Designing a minibinder against a Bacteroidia thioredoxin

Our target is a thioredoxin from Bacteroidia, a member of a family of small proteins known for reducing disulfide bonds. The site we care about combines a stretch of beta strand with the neighbouring C-terminal helix, and it offers hydrophobic side chains bordered by charged ones.

Here is the target sequence: METFADLISSPTPVLVDVFAEWCAPCKIMAGILKKVKETQGDSLRIIKIDIDKNMNIAQHYAISSVPTLMIFKNGKQLWRQSGVIEANELNKIVEMFK

And here is the starting binder, a helical design of 69 residues: SMFERVFRGQLKNFKGNPEEKERALEIFKEFMSLKSKRDRLRLVAEVRAKGYSPAMELVLNMAEHQILQ

Folding the sequences together gives this model.
């Protein structure tokens, strides 16, 4: 079973979606991420982290709101943003970090 | 540039304390004023050597990634 540390160590960009089940905007973001994954294919890995089940990750990255998106590559955090982001903008950001 | 826009966005929403935010803004200005990859890498290394918070580490990682592309 891969740990969070293992997952973010990938040389392929990893987009982390920190969400909560009680969070309505998180559901909107999930739909957007499906579109982004369809566009990016194997060039982007997307993982979803339930904040209520991963308080250690929330604390470590100082996550105080959901949804929060983070991009990692080679174990290093390159970007973060809270709130819903449109697919077109997110695709552009992903392209920048490839 | 897209990089500059994204970098400014990270600084606008910087998660460190106000003193760290001021330092991040100064580092950004210096980074953008430097013309060579060598000088930019030196800046990143010097900031890392002085110690910093996880919020500043994000700024430095993003800057380093841009240099190495």
């Amino acid at each position: 079973m891969e740990t969070f540390a293992d997952l973010i160590s990938s040389p392929t960009p990893v987009l982390v979606d920190v969400f909560a089940e009680w969070c309505a905007p998180c559901k909107i973001m999930a739909g957007i991420l499906k579109k982004v994954k369809e566009t990016q294919g194997d060039s982007l890995r997307i993982i979803k982290i339930d904040i209520d089940k991963n308080m250690n990750i929330a604390q470590h990255y100082a996550i105080s709101s959901v949804p929060t998106l983070m991009i990692f590559k080679n174990g290093k955090q390159l970007w973060r943003q809270s709130g819903v982001i449109e697919a077109n903008e997110l695709n552009k950001i992903v392209e920048m970090f490839k | 540039s897209m990089f500059e826009r994204v970098f400014r966005g990270q600084l606008k929403n910087f998660k460190g304390n106000p003193e760290e935010k001021e330092r991040a803004l100064e580092i950004f200005k210096e980074f953008m004023s430097l013309k060579s990859k060598r000088d930019r890498l030196r800046l990143v290394a010097e900031v890392r050597a002085k110690g910093y918070s996880p919020a500043m580490e994000l700024v430095l990682n993003m800057a380093e990634h841009q240099i190495l592309q």

All the structures and binding effects we discuss are computed predictions, and none has been measured.

In the starting model, the binder's first helix lies along the target's helix. Binder M2 rests against target K92 and I93, binder F3 against target M96, and binder V6 against target M96 and F97, while binder R5 pairs with target E89. The binder's fourth helix covers the target strand from K76 to R80 and also reaches target F97. Each trial mutates the best binder so far, which we call the template, and is judged against it.

Trial 1 makes two mutations in the first helix, R5K and V6D, and predicted affinity is far lower. In the template, R5 forms a salt bridge with target E89, and V6 sits against target M96 and F97. The variant cannot be placed reliably on the target. Lysine keeps the positive charge, so the likelier problem is an aspartate facing hydrophobic side chains, but the pair does not separate the effects.

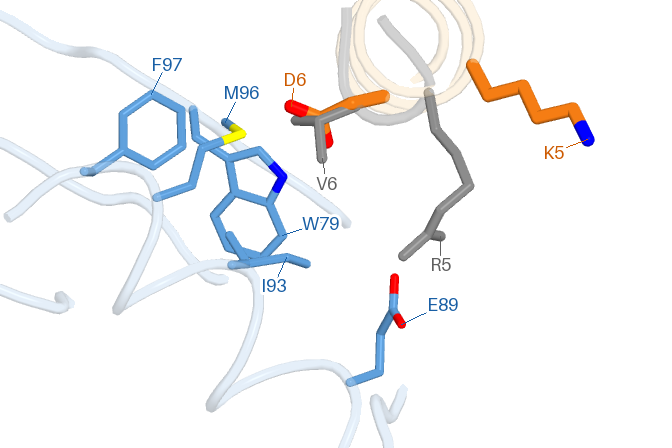
R5K and V6D laid onto the template's pose, with old side chains in gray, new ones in orange, and target W79, E89, I93, M96 and F97 in blue. Only one of the repeated predictions is pictured each time, with dashes for its possible hydrogen bonds; the text follows the consensus of the predictions, so the two can differ.

Trial 2, I67A in the fourth helix, is expected to enhance affinity. Neither side chain makes a lasting contact with the target, so the interface does not explain the gain. Alanine favors helices and may steady this one. I67A goes into the template.

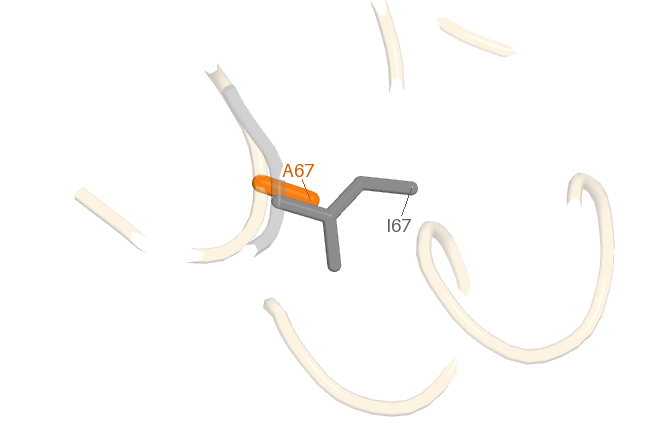
I67A, with no target residue near enough to be drawn.

With N61Y, also in the fourth helix, trial 3 gives a much lower predicted affinity. N61 lies against target K76 and hydrogen bonds to the backbone of target Q77, whereas the tyrosine variant has no dependable binding pose. A backbone partner demands a particular reach and angle, which a large ring probably cannot reproduce.

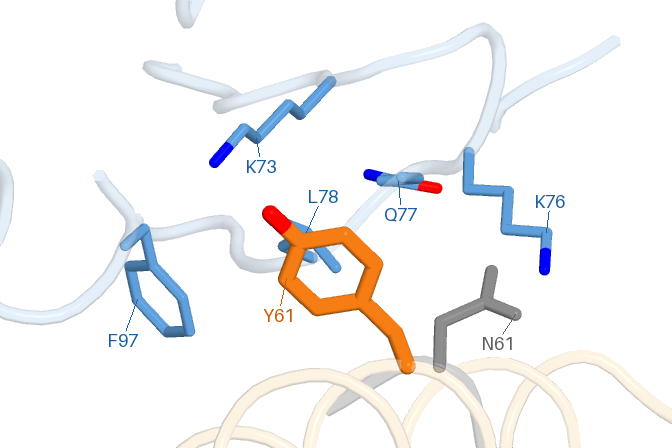
N61Y laid onto the template's pose, near target K76, Q77 and L78.

Trial 4 moves to the third helix with R48Q, which is expected to reduce affinity sharply. R48 sits close to target K76, so you might think that removing a like charge would help. Yet the variant yields no convincing complex. The contacts do not tell us why, although the arginine may support the binder's own structure.

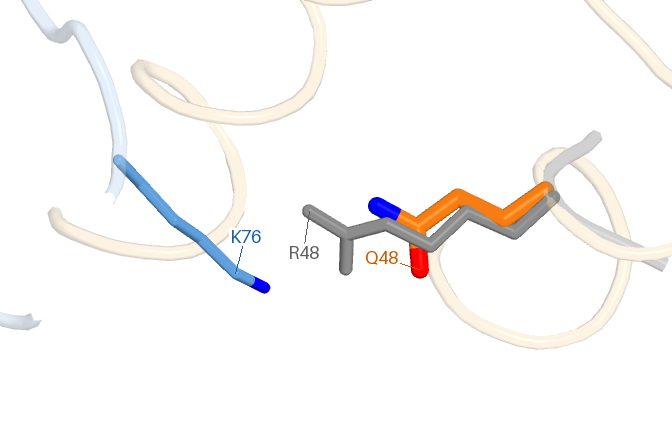
R48Q beside target K76.

In trial 5 the mutation is R23I, in the second helix, and predicted affinity is higher. This position has no consistent target contact before or after, so any benefit is presumably indirect, perhaps through the binder's fold. The template now carries I67A and R23I.

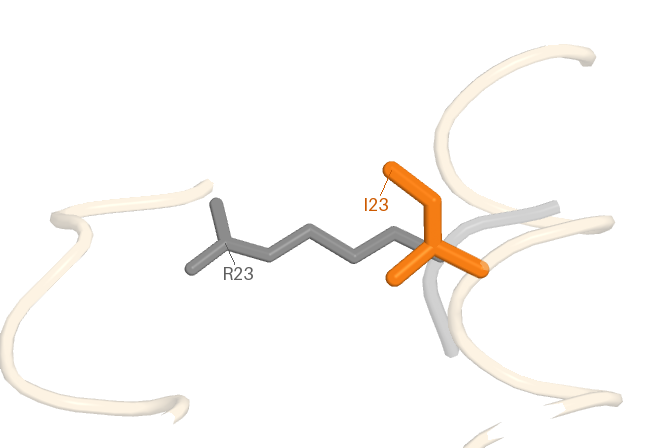
R23I, with no target residue within drawing range.

Trial 6 puts L58T into the fourth helix and lowers predicted affinity. The leucine spreads across target Q77, L78, W79 and R80. Threonine gains a hydrogen bond to target Q77 but touches only Q77 and L78. The new bond apparently does not repay the lost coverage of the strand.

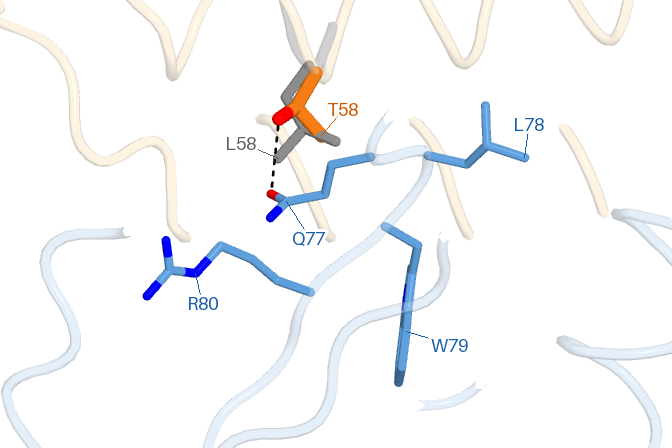
L58T against target Q77, L78, W79 and R80.

For trial 7, H65V near the end of the same helix, predicted affinity is far lower. H65 lies against target L78 and F97 and hydrogen bonds to the backbone of that phenylalanine. With valine, the binder's placement becomes uncertain. Valine is hydrophobic, but it lacks the reach and the hydrogen-bonding ring that seem to matter here.

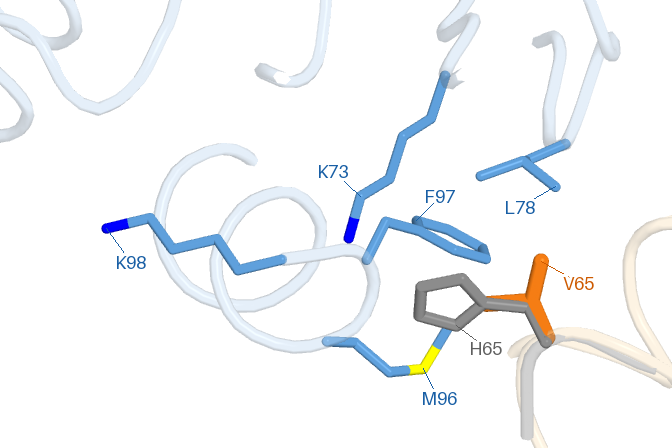
H65V laid onto the template's pose, near target K73, L78 and F97.

Trial 8, M62L in the fourth helix, leaves predicted affinity about the same. Leucine touches target F97 as methionine does. Elsewhere, binder M2 gains contact with target M96, binder R5 approaches the like charge of target K92, and binder H65 loses its backbone hydrogen bond. Another aliphatic side chain seems acceptable, but the template keeps M62.

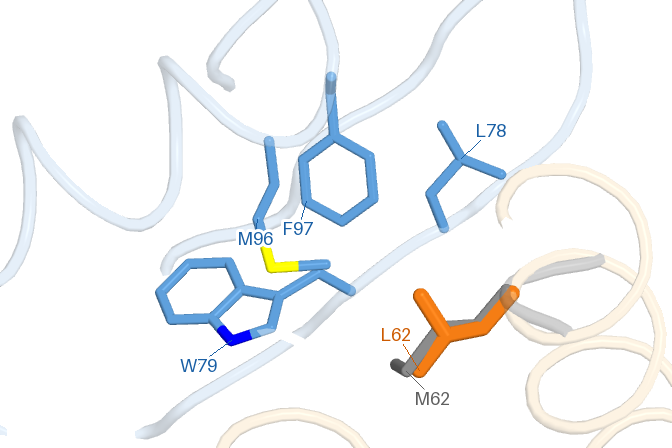
M62L among target L78, W79, M96 and F97.

Trial 9 combines N61E and H65G, and the pair is expected to reduce affinity greatly. Both original side chains hydrogen bond to the target's backbone, at Q77 and F97 respectively, and the variant has no trustworthy pose. Glycine also removes the ring's packing and may loosen the helix. This trial alone cannot divide the blame.

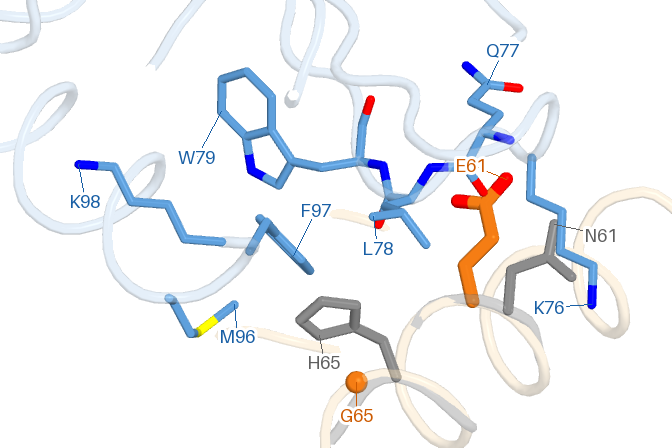
N61E and H65G laid onto the template's pose, near target K76, Q77, L78 and F97.

Trial 10 takes N61E alone, and predicted affinity is again much lower. No reliable complex emerges, so this mutation is damaging even with H65 present. A negative charge might look attractive beside target K76, but glutamate is longer than asparagine and lacks its hydrogen-bond donor. As with tyrosine, a poor match to the backbone of target Q77 is a plausible cause.

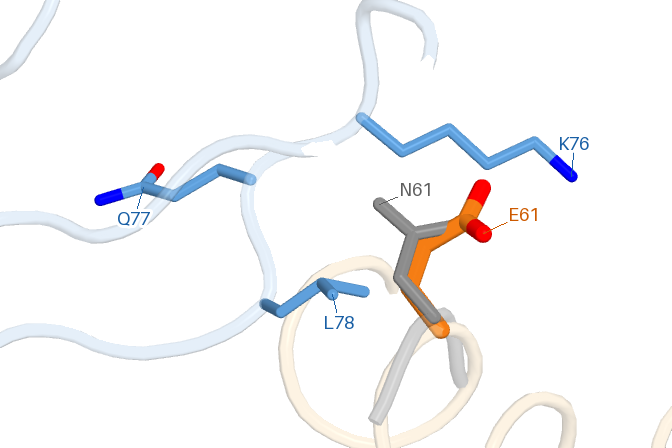
N61E beside target K76, Q77 and L78.

L58Y, in trial 11, is expected to reduce affinity by a wide margin. Where leucine fits along the target strand from Q77 to R80, tyrosine leaves the binder without a well-defined position. Taken with threonine, this suggests that the spot needs hydrophobic bulk of a particular size and shape.

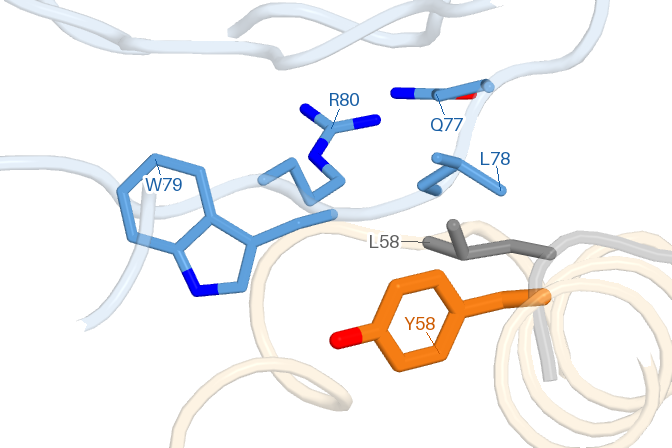
L58Y laid onto the template's pose, along target Q77, L78, W79 and R80.

Trial 12 pairs L58S with Q66K in the fourth helix, and predicted affinity is far lower. Serine hydrogen bonds to target Q77 but retains none of leucine's packing. Binder position 66 has no persistent target contact with either side chain. The lost packing fits our other results at position 58, although Q66K may contribute.

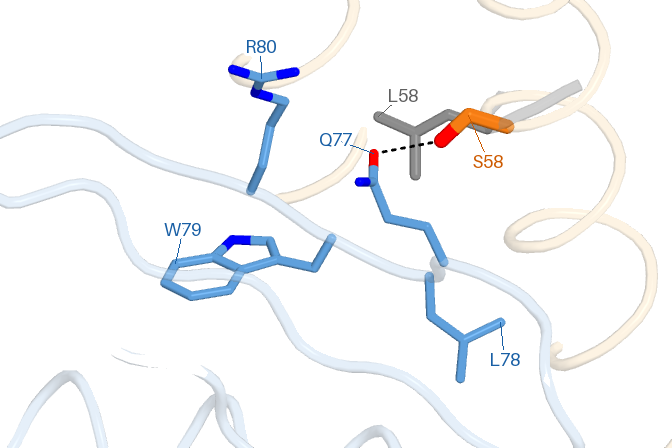
L58S facing target Q77, L78, W79 and R80.

Back in the first helix, trial 13 makes Q10Y, and predicted affinity is lower. Glutamine touches target W79 and hydrogen bonds to the backbone of target R80. Tyrosine gives up both and simply leans on that arginine. Binder M2 also picks up target M96, and binder R5 nears target K92. Once again, a ring seems a poor substitute for an amide that reaches the backbone.

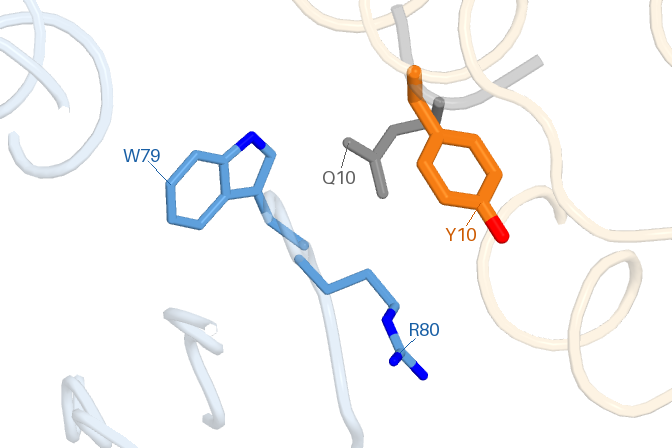
Q10Y next to target W79 and R80.

Trial 14 introduces G16D in the loop after the first helix, a mutation expected to enhance affinity. Neither residue engages the target steadily, but the interface shifts elsewhere. Binder N13 now touches target R80, binder H65 hydrogen bonds to target K73, and binder R5 sits near the like charge of target K92. Aspartate may restrict the loop and so adjust how the helices are seated. G16D joins the template.

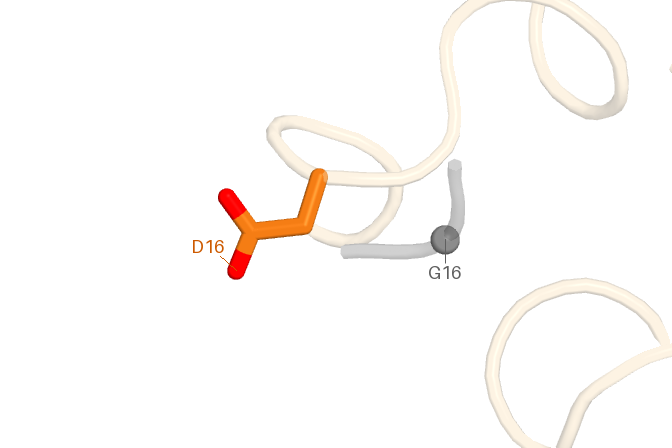
G16D with the earlier binder laid onto the new pose, and no target residue close enough to show.

In trial 15, M62F in the fourth helix, predicted affinity is much lower. In the current template, M62 nestles against target M96 and F97, but the phenylalanine variant finds no clear binding arrangement. Since leucine is tolerated in an earlier template, the trouble is probably the ring's bulk and rigidity.

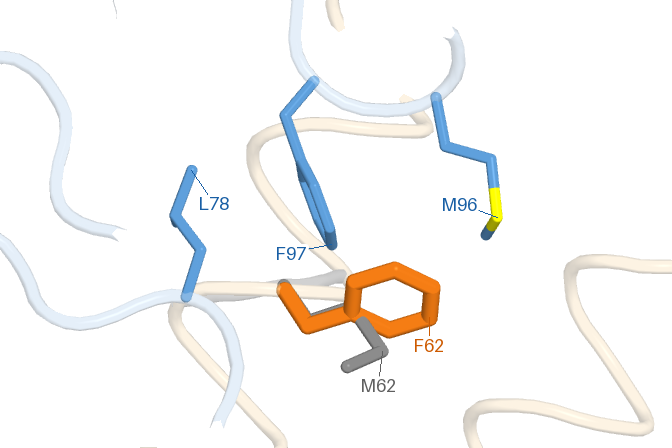
M62F near target L78, M96 and F97.

Trial 16 makes M62Q, which is expected to reduce affinity substantially. Glutamine hydrogen bonds to the backbone of target L78 and touches target L78 and F97, but no longer M96. Binder Q10 also loses target W79, and binder H65 loses its bond to target K73. Burying a polar amide in this hydrophobic patch probably costs more than the new bond returns.

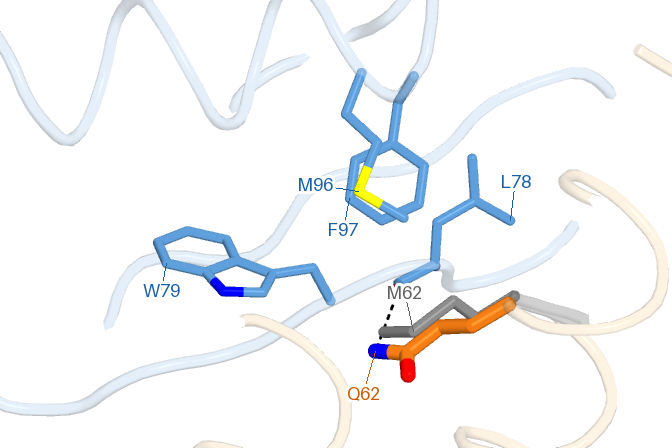
M62Q among target L78, W79, M96 and F97.

With R5F in the first helix, trial 17 has a lower predicted affinity. Arginine forms a salt bridge with target E89 while lying near target K92. Phenylalanine still touches the glutamate, but it cannot pair with the charge, which likely accounts for the loss.

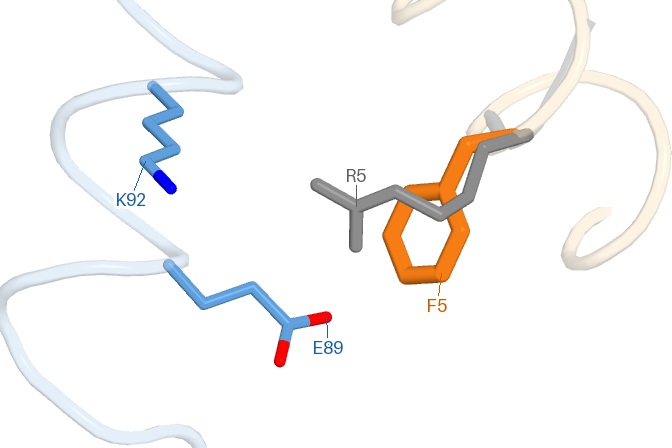
R5F beside target E89 and K92.

Trial 18, R5M, is also expected to reduce affinity. Methionine holds no regular contact with the target. Both uncharged replacements remove any repulsion from target K92, so the salt bridge to target E89 appears to be worth more than that relief.

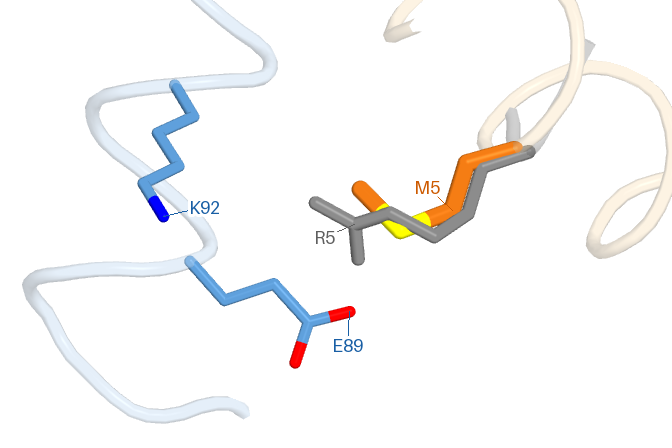
R5M with target E89 and K92.

Trial 19 combines M2F in the first helix with F28L in the second, and predicted affinity is higher. F2 covers target K92, I93 and M96, just as methionine does in the template, while binder position 28 has no stable target contact either way. Binder M62 gains target W79, and binder V6 loses target F97. The ring may fit the target helix better, or the leucine may repack the binder, but we cannot credit either alone. Both are kept.

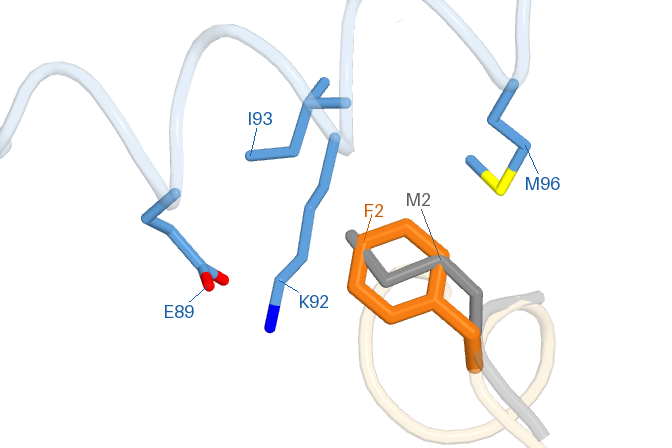
M2F near target E89, K92, I93 and M96.

The best design overall therefore carries M2F, G16D, R23I, F28L and I67A. Its predicted affinity is far higher than that of the starting binder, and its interface is modelled with confidence.

Here is its sequence: SFFERVFRGQLKNFKDNPEEKEIALEILKEFMSLKSKRDRLRLVAEVRAKGYSPAMELVLNMAEHQALQ

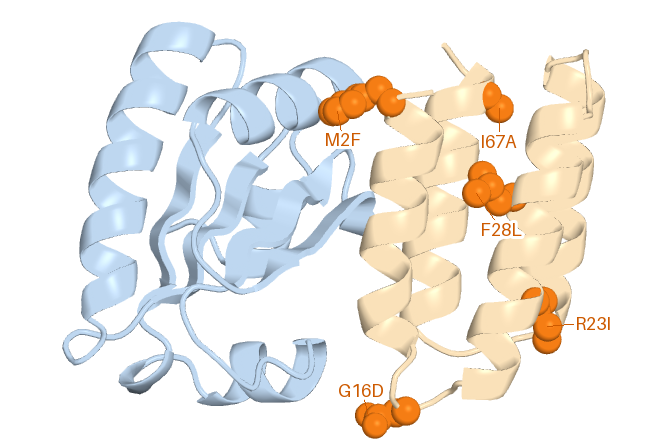
The whole final complex, with the target in pale blue, the binder in pale orange, and the side chains that differ from the start as orange spheres.

So what does this target want from a binder? The predictions favor closely fitted hydrophobic side chains on the first and fourth helices. In the best design, binder F2, F3 and V6 gather around target M96. Binder position 58 does best with leucine across the target strand, and position 62 with methionine or leucine against target F97.

Around that packing, the predictions favor precise polar contacts. Binder Q10, N61 and H65 hydrogen bond to the target backbone at R80, Q77 and F97, respectively, and binder R5 pairs with target E89. Binder E64 pairs with target K76, though no trial tests it, and binder R48 is worth keeping despite its like charge beside that lysine. Away from the interface, binder D16, I23 and A67 are each favored, probably for indirect reasons.

As for what to avoid in the binder, the predictions argue against aromatic rings at positions 10, 58, 61 and 62, small polar residues at 58, glutamate at 61, glutamine at 62, valine at 65, an uncharged side chain at 5, and probably a charge at 6. At this site, a new hydrogen bond is not expected to make up for the loss of a well-fitted hydrophobic side chain.